User: The target is a DUF6894 domain-containing protein from Hyphomicrobiales. Its site mixes hydrophobic side chains with many acidic ones and several arginines. How can an antibody cover the greasy parts while satisfying the charges around them?

Target: MKRYYFDLYNGDGLVSDENGQLFESPEQARAEAIRILHDIARDEMPDRDLVKITLKMRDTGGTQVLEASLTLNAAWTA

Starting Fv: VH: EVQLVESGGGLVKPGGSLKLSCTASGFTSSSLGMSWVRQTPEKRLEWVAFITYLWGSKYYPDTVKGRFTISRDNAENTLYLQMSSLKSEDTAIYYCARKEISRYVYWGLGTTLTVSS VL: DIQMTQSPSSLSASLGGRVTITCKASQDISGYVAWYQHKPGKGPRLLIHYADFLAPGIPSRFSGSGSGRDYSFSISNLEPEDVATYYCLQYKNLRSFGAGTKLELK

The two are predicted to dock like this:
Amino acid sequence: MKRYYFDLYNGDGLVSDENGQLFESPEQARAEAIRILHDIARDEMPDRDLVKITLKMRDTGGTQVLEASLTLNAAWTA
Amino acid sequence: EVQLVESGGGLVKPGGSLKLSCTASGFTSSSLGMSWVRQTPEKRLEWVAFITYLWGSKYYPDTVKGRFTISRDNAENTLYLQMSSLKSEDTAIYYCARKEISRYVYWGLGTTLTVSS
Amino acid sequence: DIQMTQSPSSLSASLGGRVTITCKASQDISGYVAWYQHKPGKGPRLLIHYADFLAPGIPSRFSGSGSGRDYSFSISNLEPEDVATYYCLQYKNLRSFGAGTKLELK
């Protein structure tokens, strides 16, 4: 079991995680990071044309071991 | 010690207004989003409002839309629920809930609103 | 809105036993279901998120399963502290709770 922490960035803001979660493997932690990112995107439902949200996963030593991003880019073509 | 403390409940006549507060203290992680959830006298849980952290988007079910407004003051670590045009169906214990990024969800002990003539 | 039909409304079971509670959604919710425990005088407690993942600090005797519209929640090795009301919550689109299941021990 190893603890990982998840921090969220949107360019200006940081949502920090000081609690973390325990996982049996890094693969399970990666899957959770992706689920968290999807949940945030669904809840936040931005009304902006250009949005990037980034989730960074840290180990207990503070080392970033994963980064995942979602980007929305909407532009008129006519 | 982390705490969420609701306040502002009471007895109100139908058609009245009331503002609930929820003050957060002791938290070291940032909040993702906050909600108001009520428990009716029939012991049902009903979600009544949600506000997001990043963009402050606000969401309501149809039963309260137009009558309730969620807001937050980040400097005071306080969540609000402004309620107007209150009905007897709004009688409930009102809880605030705080979601953090690592799946920790915290709830207060609730504040009671009674709407009665 | 998405409706959650939870059953049964109440359960009675013995210490050390196992119980199962179900929720059926009015449309596909793709695993976006949580399970909460609620005791009088306390706020609700998150047990399970995304159908089958334990929340932080929750014992493995709690479990969840399901997909699509059909979801189940189980408690094994029942303890006296498990006396409570249990609710499912969908969070695919907005949020809605099931009607709750009151668990009592024999």
């Amino acid at each position: 079991m190893k603890r990982y922490y998840f921090d969220l960035y949107n360019g200006d803001g940081l949502v920090s995680d000081e609690n973390g979660q325990l996982f049996e493997s890094p693969e399970q932690a990666r899957a959770e990071a992706i689920r968290i990112l999807h949940d945030i995107a669904r809840d936040e439902m931005p009304d902006r044309d250009l949005v990037k949200i980034t989730l960074k996963m840290r180990d207990t030593g503070g080392t970033q071991v994963l980064e995942a991003s979602l980007t929305l880019n909407a532009a008129w073509t006519a | 010690e982390v705490q969420l403390v609701e306040s502002g409940g009471g007895l109100v006549k139908p058609g009245g207004s009331l503002k609930l507060s929820c003050t957060a203290s002791g938290f070291t992680s940032s909040s993702l989003g906050m909600s108001w959830v009520r428990q009716t006298p029939e012991k049902r849980l009903e979600w009544v409002a949600f506000i997001t952290y990043l963009w402050g988007s606000k969401y309501y079910p149809d039963t309260v839309k137009g009558r309730f407004t969620i807001s937050r003051d980040n400097a005071e670590n306080t969540l609000y629920l402004q309620m107007s045009s209150l009905k007897s169906e709004d009688t409930a214990i009102y809880y605030c809930a705080r979601k953090e990024i690592s799946r920790y969800v915290y709830w207060g002990l609730g504040t009671t609103l009674t709407v009665s003539s | 809105d998405i409706q959650m039909t939870q059953s049964p409304s109440s359960l009675s079971a013995s210490l050390g036993g196992r119980v199962t509670i179900t929720c059926k959604a009015s449309q596909d919710i793709s695993g976006y279901v949580a399970w909460y425990q609620h005791k009088p005088g306390k706020g609700p407690r998150l047990l399970i998120h995304y159908a089958d993942f334990l929340a932080p600090g929750i014992p493995s005797r709690f479990s969840g399963s399901g997909s699509g519209r059909d979801y189940s929640f189980s408690i094994s090795n029942l303890e006296p502290e498990d006396v409570a009301t249990y609710y499912c919550l969908q969070y695919k689109n907005l949020r809605s709770f099931g009607a709750g299941t009151k668990l009592e021990l024999k």

Expert: Burying a charge without a partner is costly, so shape and polarity must fit together. All structures here are computed models, and the outcomes drawn from them are predictions, not measurements. H: and L: mark the binder's heavy and light chains, each numbered sequentially, while target residues have no prefix. Each round starts from the parent, the best design so far.

User: What happens with H:p.Ser30Ala, H:p.Arg103Tyr and L:p.Tyr50Gly?

Expert: Predicted binding is reduced. H:Ala30 loses the hydrogen bonds to Ser16, and L:Gly50 gives up contact with Arg35. H:Tyr103 hydrogen-bonds to Asp39 but cannot replace arginine's salt bridges to Glu32 and Asp39 on the target helix. Any of these losses could contribute.

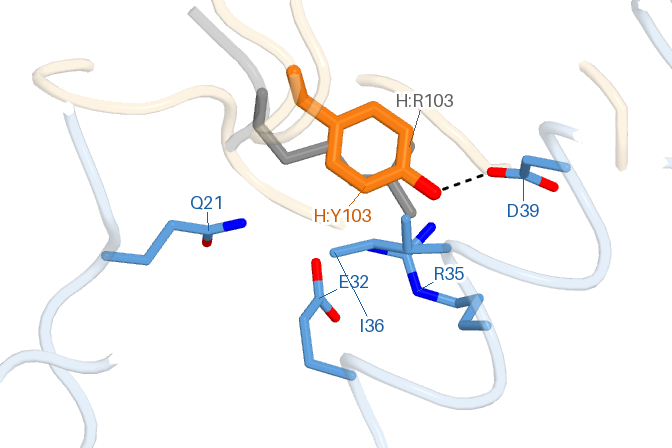
H:p.Arg103Tyr near Glu32, Arg35 and Asp39, with the old side chain gray, the new one orange and target residues blue. These views use one predicted model apiece and draw its polar contacts as dashes; the description keeps to bonds found in a majority of the models.

User: And H:p.Ile101Thr, H:p.Arg103Lys and L:p.Phe53Ile?

Expert: Predicted binding is far weaker, and no reliable complex emerges. In the parent, H:Ile101 in CDR-H3 rests against Phe6, Ile36 and Leu55, which may suit polar threonine poorly. The other swaps alter partners of Glu32, Asp39 and Arg35, so the cause is uncertain.

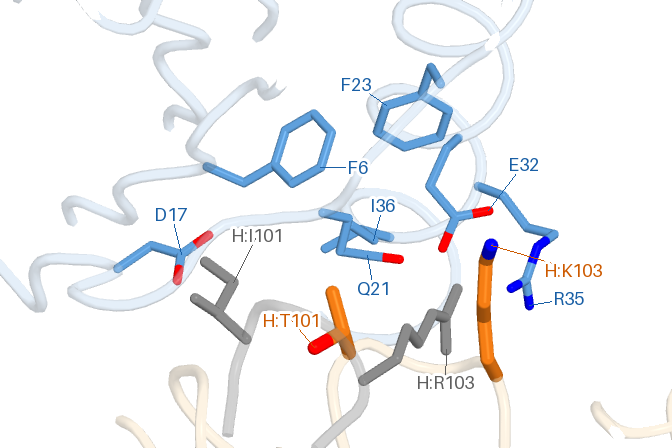
H:p.Ile101Thr and H:p.Arg103Lys with Phe6, Glu32 and Ile36.

User: What about H:p.Thr52Ile alone?

Expert: It is expected to hurt. This CDR-H2 residue still touches Glu44 but loses its hydrogen bond, and neighboring H:Tyr53 loses its backbone bond to Glu44. The larger side chain may disturb the loop's fit.

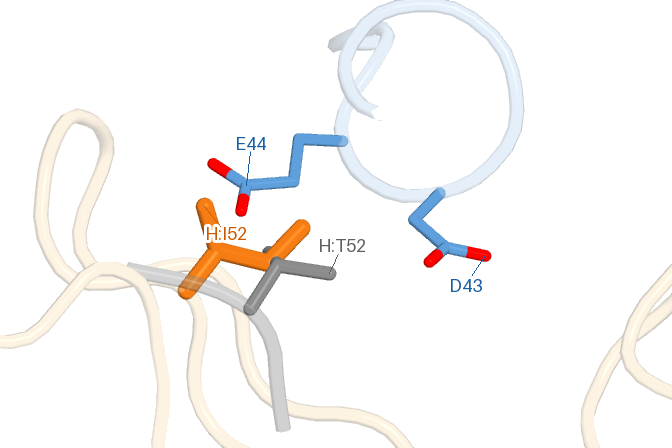
H:p.Thr52Ile beside Asp43 and Glu44.

User: How do H:p.Leu32Met, H:p.Leu54Ala and H:p.Ser102Phe fare?

Expert: The variant is predicted to bind far worse. H:Met32 adds contact with Leu8, but H:Ala54 loses Leu8 and Glu44. H:Phe102 trades hydrogen bonds to Asp17 and Gln21 for hydrophobic contacts. CDR-H1 also loses bonds to Ser16 and Glu18, suggesting a shifted binder.

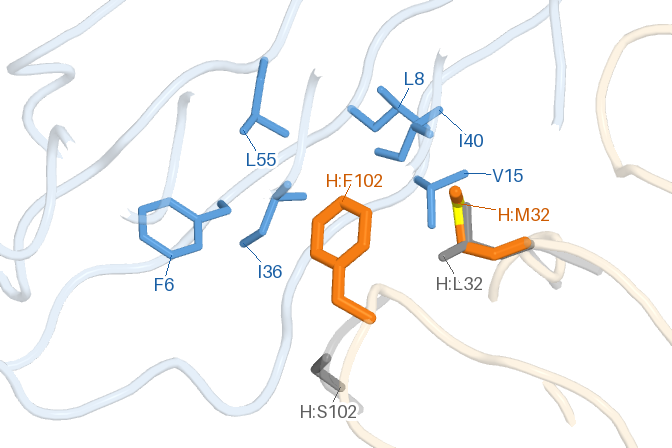
H:p.Ser102Phe and H:p.Leu32Met near Phe6, Leu8 and Ile40, with the old binder overlaid on the new pose.

User: What of H:p.Ser30Asp, H:p.Phe50Tyr and H:p.Tyr104Gly?

Expert: Predicted binding is about unchanged, so the parent stays. H:Asp30 preserves the bonds to Ser16, H:Tyr50 adds a hydrogen bond to Asp43, and H:Gly104 loses Asn19. Gains and losses may cancel.

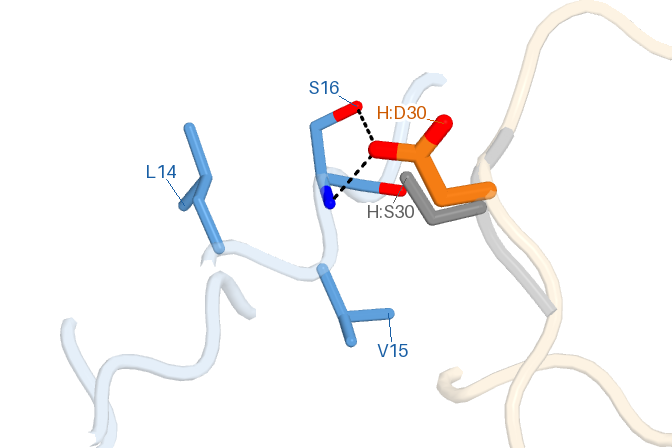
H:p.Ser30Asp beside Val15 and Ser16.

User: And H:p.Thr52Gly, H:p.Gly56Asp and H:p.Ile101Val?

Expert: Predicted binding is improved, and this becomes the parent. H:Gly52 nearly lets go of Glu44, but H:Asp56's backbone and H:Ser57 gain hydrogen bonds to it. Glycine may let the loop settle where isoleucine crowds it. H:Val101 stays hydrophobic, keeping Phe6 and Ile36 while exchanging Asp17 and Leu55 for Leu8. No swap can be credited separately.

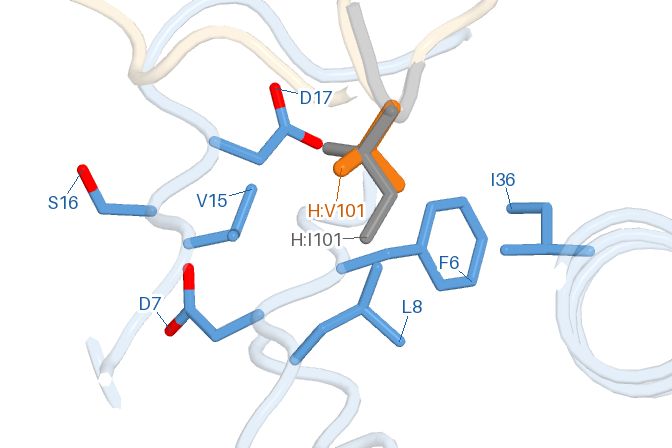
H:p.Ile101Val among Phe6, Leu8 and Ile36.

User: What follows from H:p.Asp56Gly, H:p.Arg103Ser and H:p.Tyr104Phe?

Expert: Together they are predicted to be harmful. H:Gly56 retains the backbone bond to Glu44, although H:Ser57 loses a bond there. H:Ser103 replaces salt bridges with hydrogen bonds to Glu32 and Arg35, probably a poor exchange, and H:Phe104 slips off Asn19.

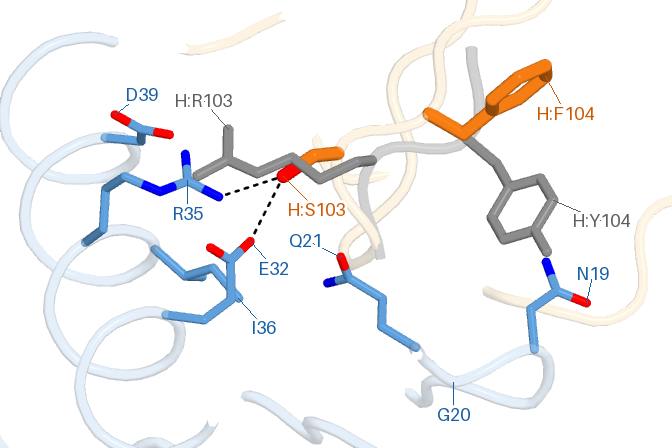
H:p.Arg103Ser and H:p.Tyr104Phe with Asn19, Glu32 and Asp39.

User: How about H:p.Ser57Lys, H:p.Ser102Arg and L:p.Arg95Thr?

Expert: Predicted binding is greatly reduced. H:Lys57 loses serine's hydrogen bonds to Glu44, H:Arg102 keeps Gln21 but leaves Gly20, and L:Thr95 drops the salt bridge to Asp43. H:Arg103 also loses its bridge to Glu32, so poorly satisfied target acids are a plausible cause.

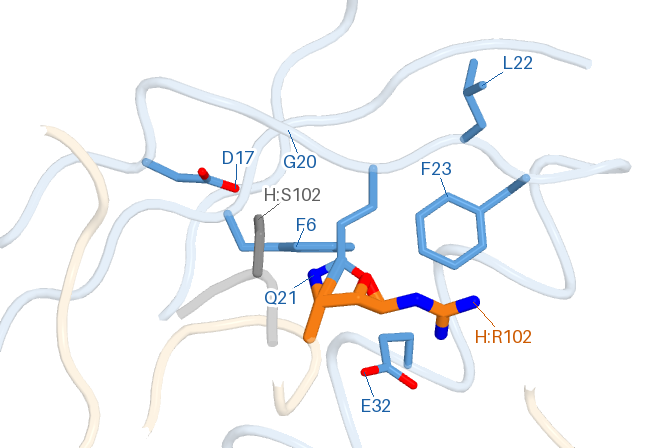
H:p.Ser102Arg near Gly20 and Gln21.

User: What do H:p.Ser29Asn, H:p.Ser30Thr and H:p.Trp55Lys do?

Expert: They are expected to hurt badly. H:Trp55 spreads its broad ring across Asn10, Glu44, Pro46, Val51 and Ile53, whereas lysine only grazes Arg48, a like charge. In CDR-H1, H:Asn29 bonds to Ser16 instead of Glu18 and Asn19, and H:Thr30 loses Ser16.

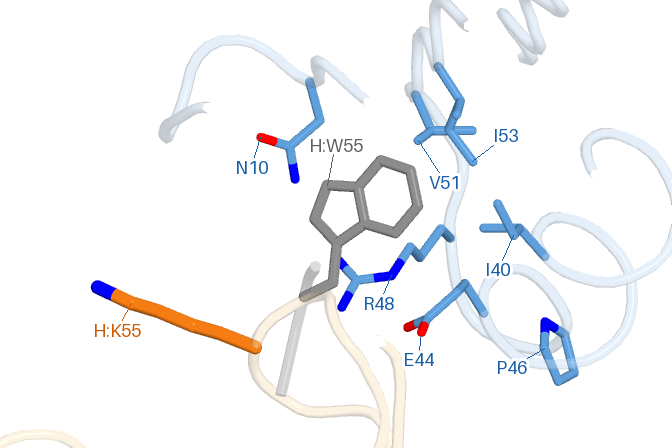
H:p.Trp55Lys near Pro46, Arg48, Val51 and Ile53.

User: And H:p.Leu32Met, H:p.Leu54Pro and H:p.Tyr59Phe?

Expert: Predicted binding is much weaker, with no dependable pose to inspect. Proline lacks the backbone NH that H:Leu54 may need for bonding to Glu44, and phenylalanine lacks the hydroxyl H:Tyr59 offers Asp43's backbone. H:Met32 also alters a partner of Ile40.

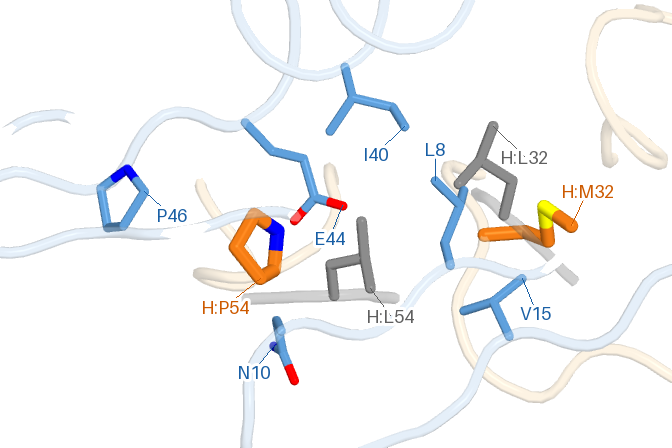
H:p.Leu54Pro and H:p.Leu32Met near Asn10, Ile40 and Glu44, with the variant overlaid on the parent's pose.

User: What about H:p.Tyr53Trp by itself?

Expert: It is predicted to be helpful and is carried forward. Either residue bonds to Glu44 through its backbone, so the contacts do not explain the gain.

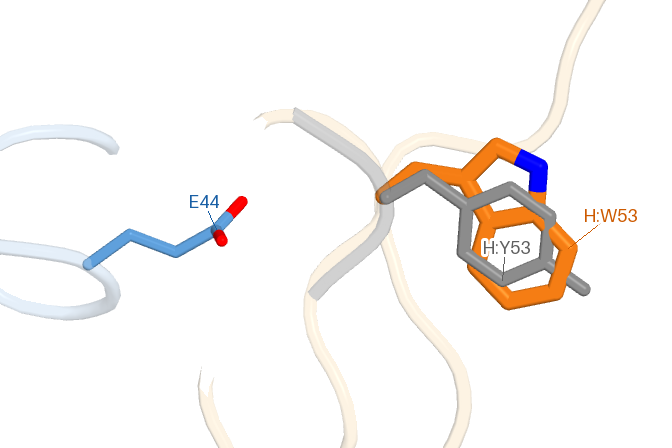
H:p.Tyr53Trp beside Glu44.

User: How do H:p.Tyr104Arg, L:p.Ser30Phe and L:p.Leu94Gly compare?

Expert: They are predicted to be harmless but bring no clear gain, so the parent stays. H:Arg104 keeps Asn19 and bonds to Gly20's backbone, though it approaches positively charged Arg3, and H:Lys99 loses its salt bridge to Asp43. Neither light-chain position makes lasting target contact.

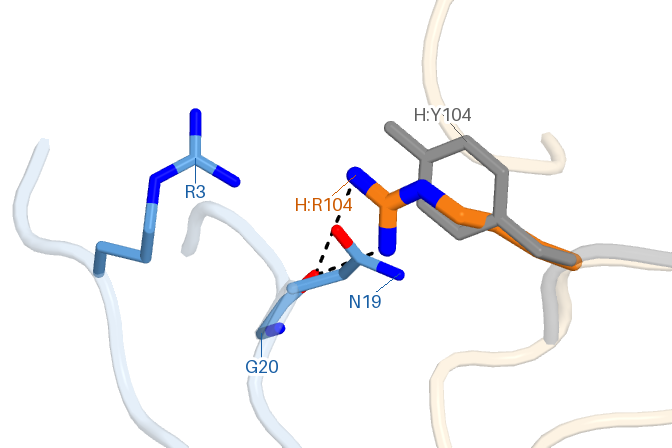
H:p.Tyr104Arg with Arg3, Asn19 and Gly20.

User: And H:p.Leu32Ile, L:p.Tyr32Thr and L:p.Arg95Tyr?

Expert: This variant is predicted to bind worse. H:Ile32 only brushes Ile40, the shorter L:Thr32 loses the hydrogen bond and packing with Arg42, and L:Tyr95 offers Asp43 a neutral hydrogen bond instead of a salt bridge. Each may loosen the hold on the helix.

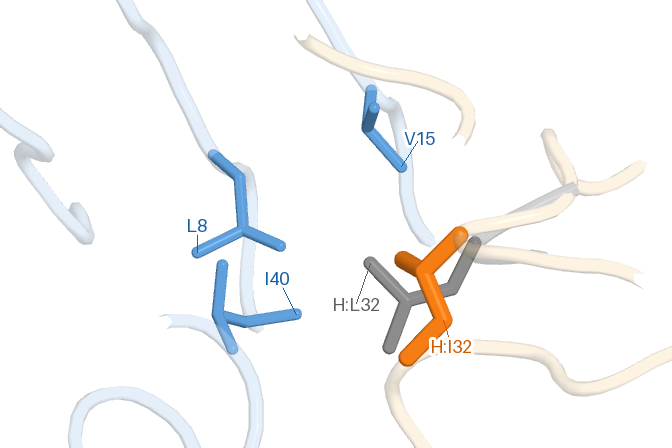
H:p.Leu32Ile near Leu8, Val15 and Ile40.

User: What comes of H:p.Trp53Gly, H:p.Tyr104Arg and L:p.Phe53Glu?

Expert: Predicted binding is essentially unchanged, and the parent stays. H:Gly53 keeps the backbone bond to Glu44, H:Arg104 again reaches Gly20, and L:Glu53 turns packing against Arg35 into a salt bridge. These additions may offset removing tryptophan.

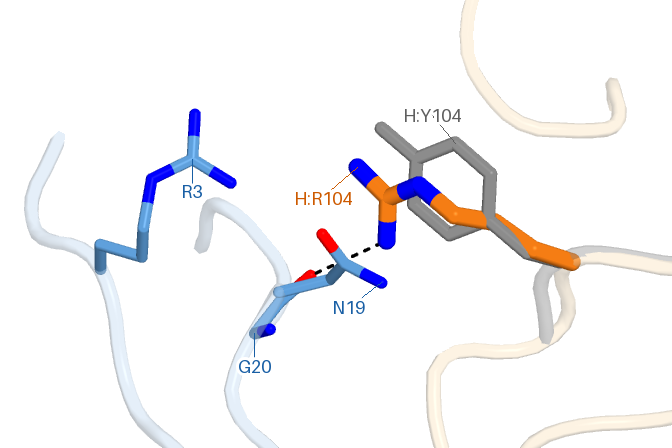
H:p.Tyr104Arg beside Arg3, Asn19 and Gly20.

User: What does H:p.Ser30Asp do alone?

Expert: Predicted binding stays about level, so the swap is not kept. Aspartate reproduces serine's contacts with Val15 and Ser16, suggesting that either small polar residue fits.

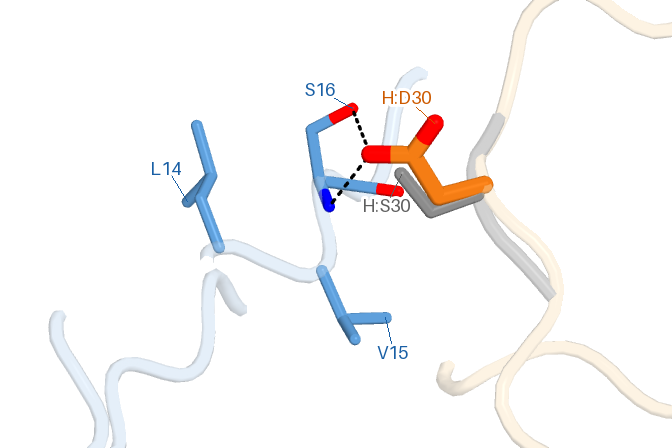
H:p.Ser30Asp with Leu14, Val15 and Ser16.

User: And H:p.Ser30Asp with H:p.Tyr104Arg and L:p.Asp52Ser?

Expert: Predicted binding is stronger, making this the parent. H:Asp30 holds Ser16, H:Arg104 adds the Gly20 bond, and L:Ser52, like the aspartate it replaces, has no stable target contact. H:Ser29 gains a bond to Asn19, and H:Val101 touches Asp17. These gains also appear in neutral rounds, so they do not fully explain the result.

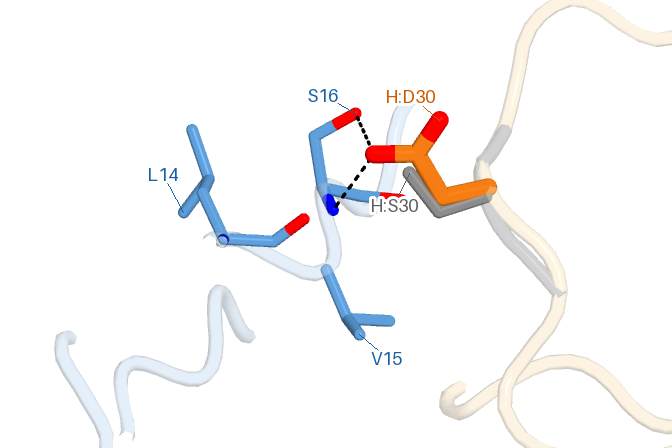
H:p.Ser30Asp next to Val15 and Ser16.

User: How about H:p.Arg103Ser on its own?

Expert: It is predicted to be harmful. Serine hydrogen-bonds to Gln21 and Glu32 but forfeits the salt bridges to Glu32 and Asp39, while L:Phe53 loses Arg35. This isolated swap suggests that arginine's reach and charge outweigh repulsion from nearby Arg35.

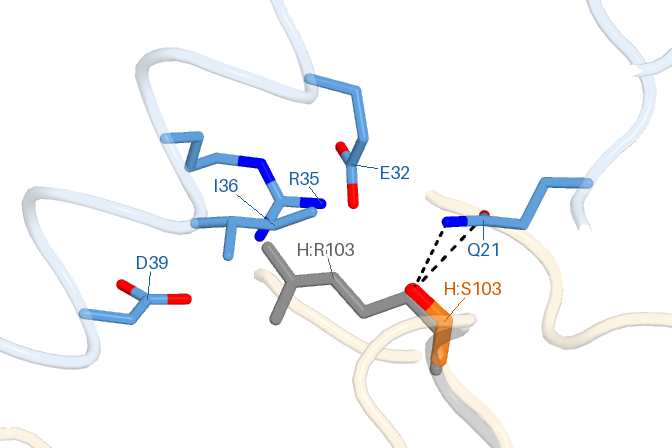
H:p.Arg103Ser near Gln21, Glu32 and Asp39.

User: And H:p.Leu54Asp, H:p.Ser102Lys and L:p.Pro56Ala?

Expert: Predicted binding is sharply reduced, and the binder's placement is uncertain. Aspartate would put a charge where H:Leu54 meets Leu8, Val15 and Ile40, while lysine may crowd H:Ser102's spot against Gly20. L:Pro56 only skims Gln21, making its swap a less likely cause.

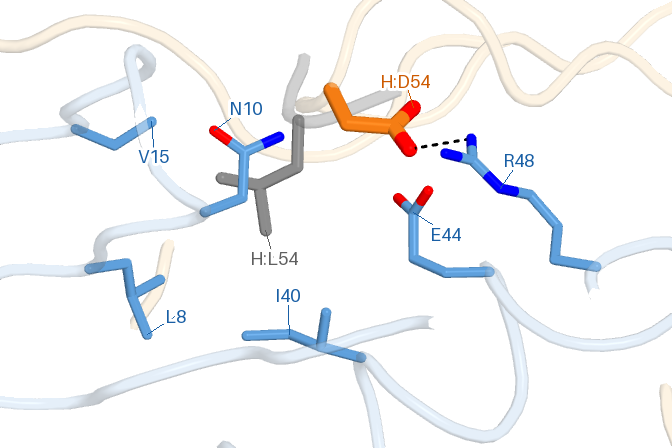
H:p.Leu54Asp among Leu8, Val15, Ile40 and Glu44.

User: Which design is best overall?

Expert: The current parent, which is predicted to bind far better than the start. It carries H:p.Ser30Asp, H:p.Thr52Gly, H:p.Tyr53Trp, H:p.Gly56Asp, H:p.Ile101Val, H:p.Tyr104Arg and L:p.Asp52Ser.

Its sequence: VH: EVQLVESGGGLVKPGGSLKLSCTASGFTSDSLGMSWVRQTPEKRLEWVAFIGWLWDSKYYPDTVKGRFTISRDNAENTLYLQMSSLKSEDTAIYYCARKEVSRRVYWGLGTTLTVSS VL: DIQMTQSPSSLSASLGGRVTITCKASQDISGYVAWYQHKPGKGPRLLIHYASFLAPGIPSRFSGSGSGRDYSFSISNLEPEDVATYYCLQYKNLRSFGAGTKLELK

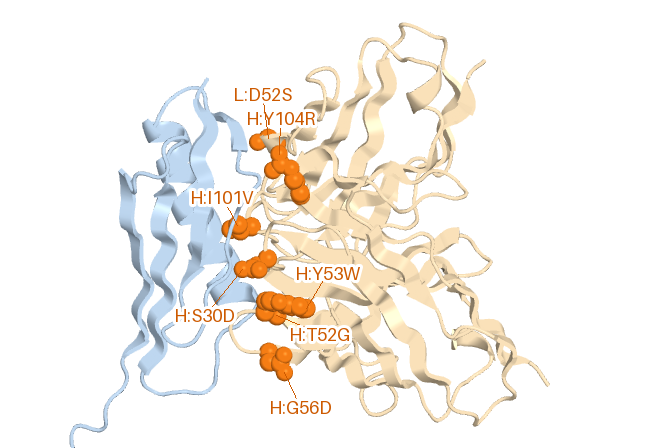
The final complex, with the target pale blue, the binder pale orange and side chains that differ from the start as orange spheres.

User: What does this target want from a binder?

Expert: The predictions favor hydrophobic side chains on the nonpolar patches: H:Leu54 against Leu8, Val15 and Ile40, H:Trp55 across Pro46, Val51 and Ile53, and H:Val101 against Phe6 and Ile36. They also favor positive partners for the helix's acids, most clearly H:Arg103 for Glu32 and Asp39, and probably L:Arg95 for Asp43, with L:Tyr32 holding Arg42.

Hydrogen bonds complete the modeled fit. The CDR-H2 backbone surrounds Glu44, apparently suited by tiny H:Gly52 and by H:Trp53, while serine or aspartate at H:30 pairs with Ser16.

The predictions disfavor isoleucine at H:52, bulky replacements for H:Ser102, polar or charged residues on the hydrophobic patches, and removing the arginines at H:103 and L:95. Most of these lessons come from combined swaps, so those isolated at H:52, H:53 and H:103 are the firmest.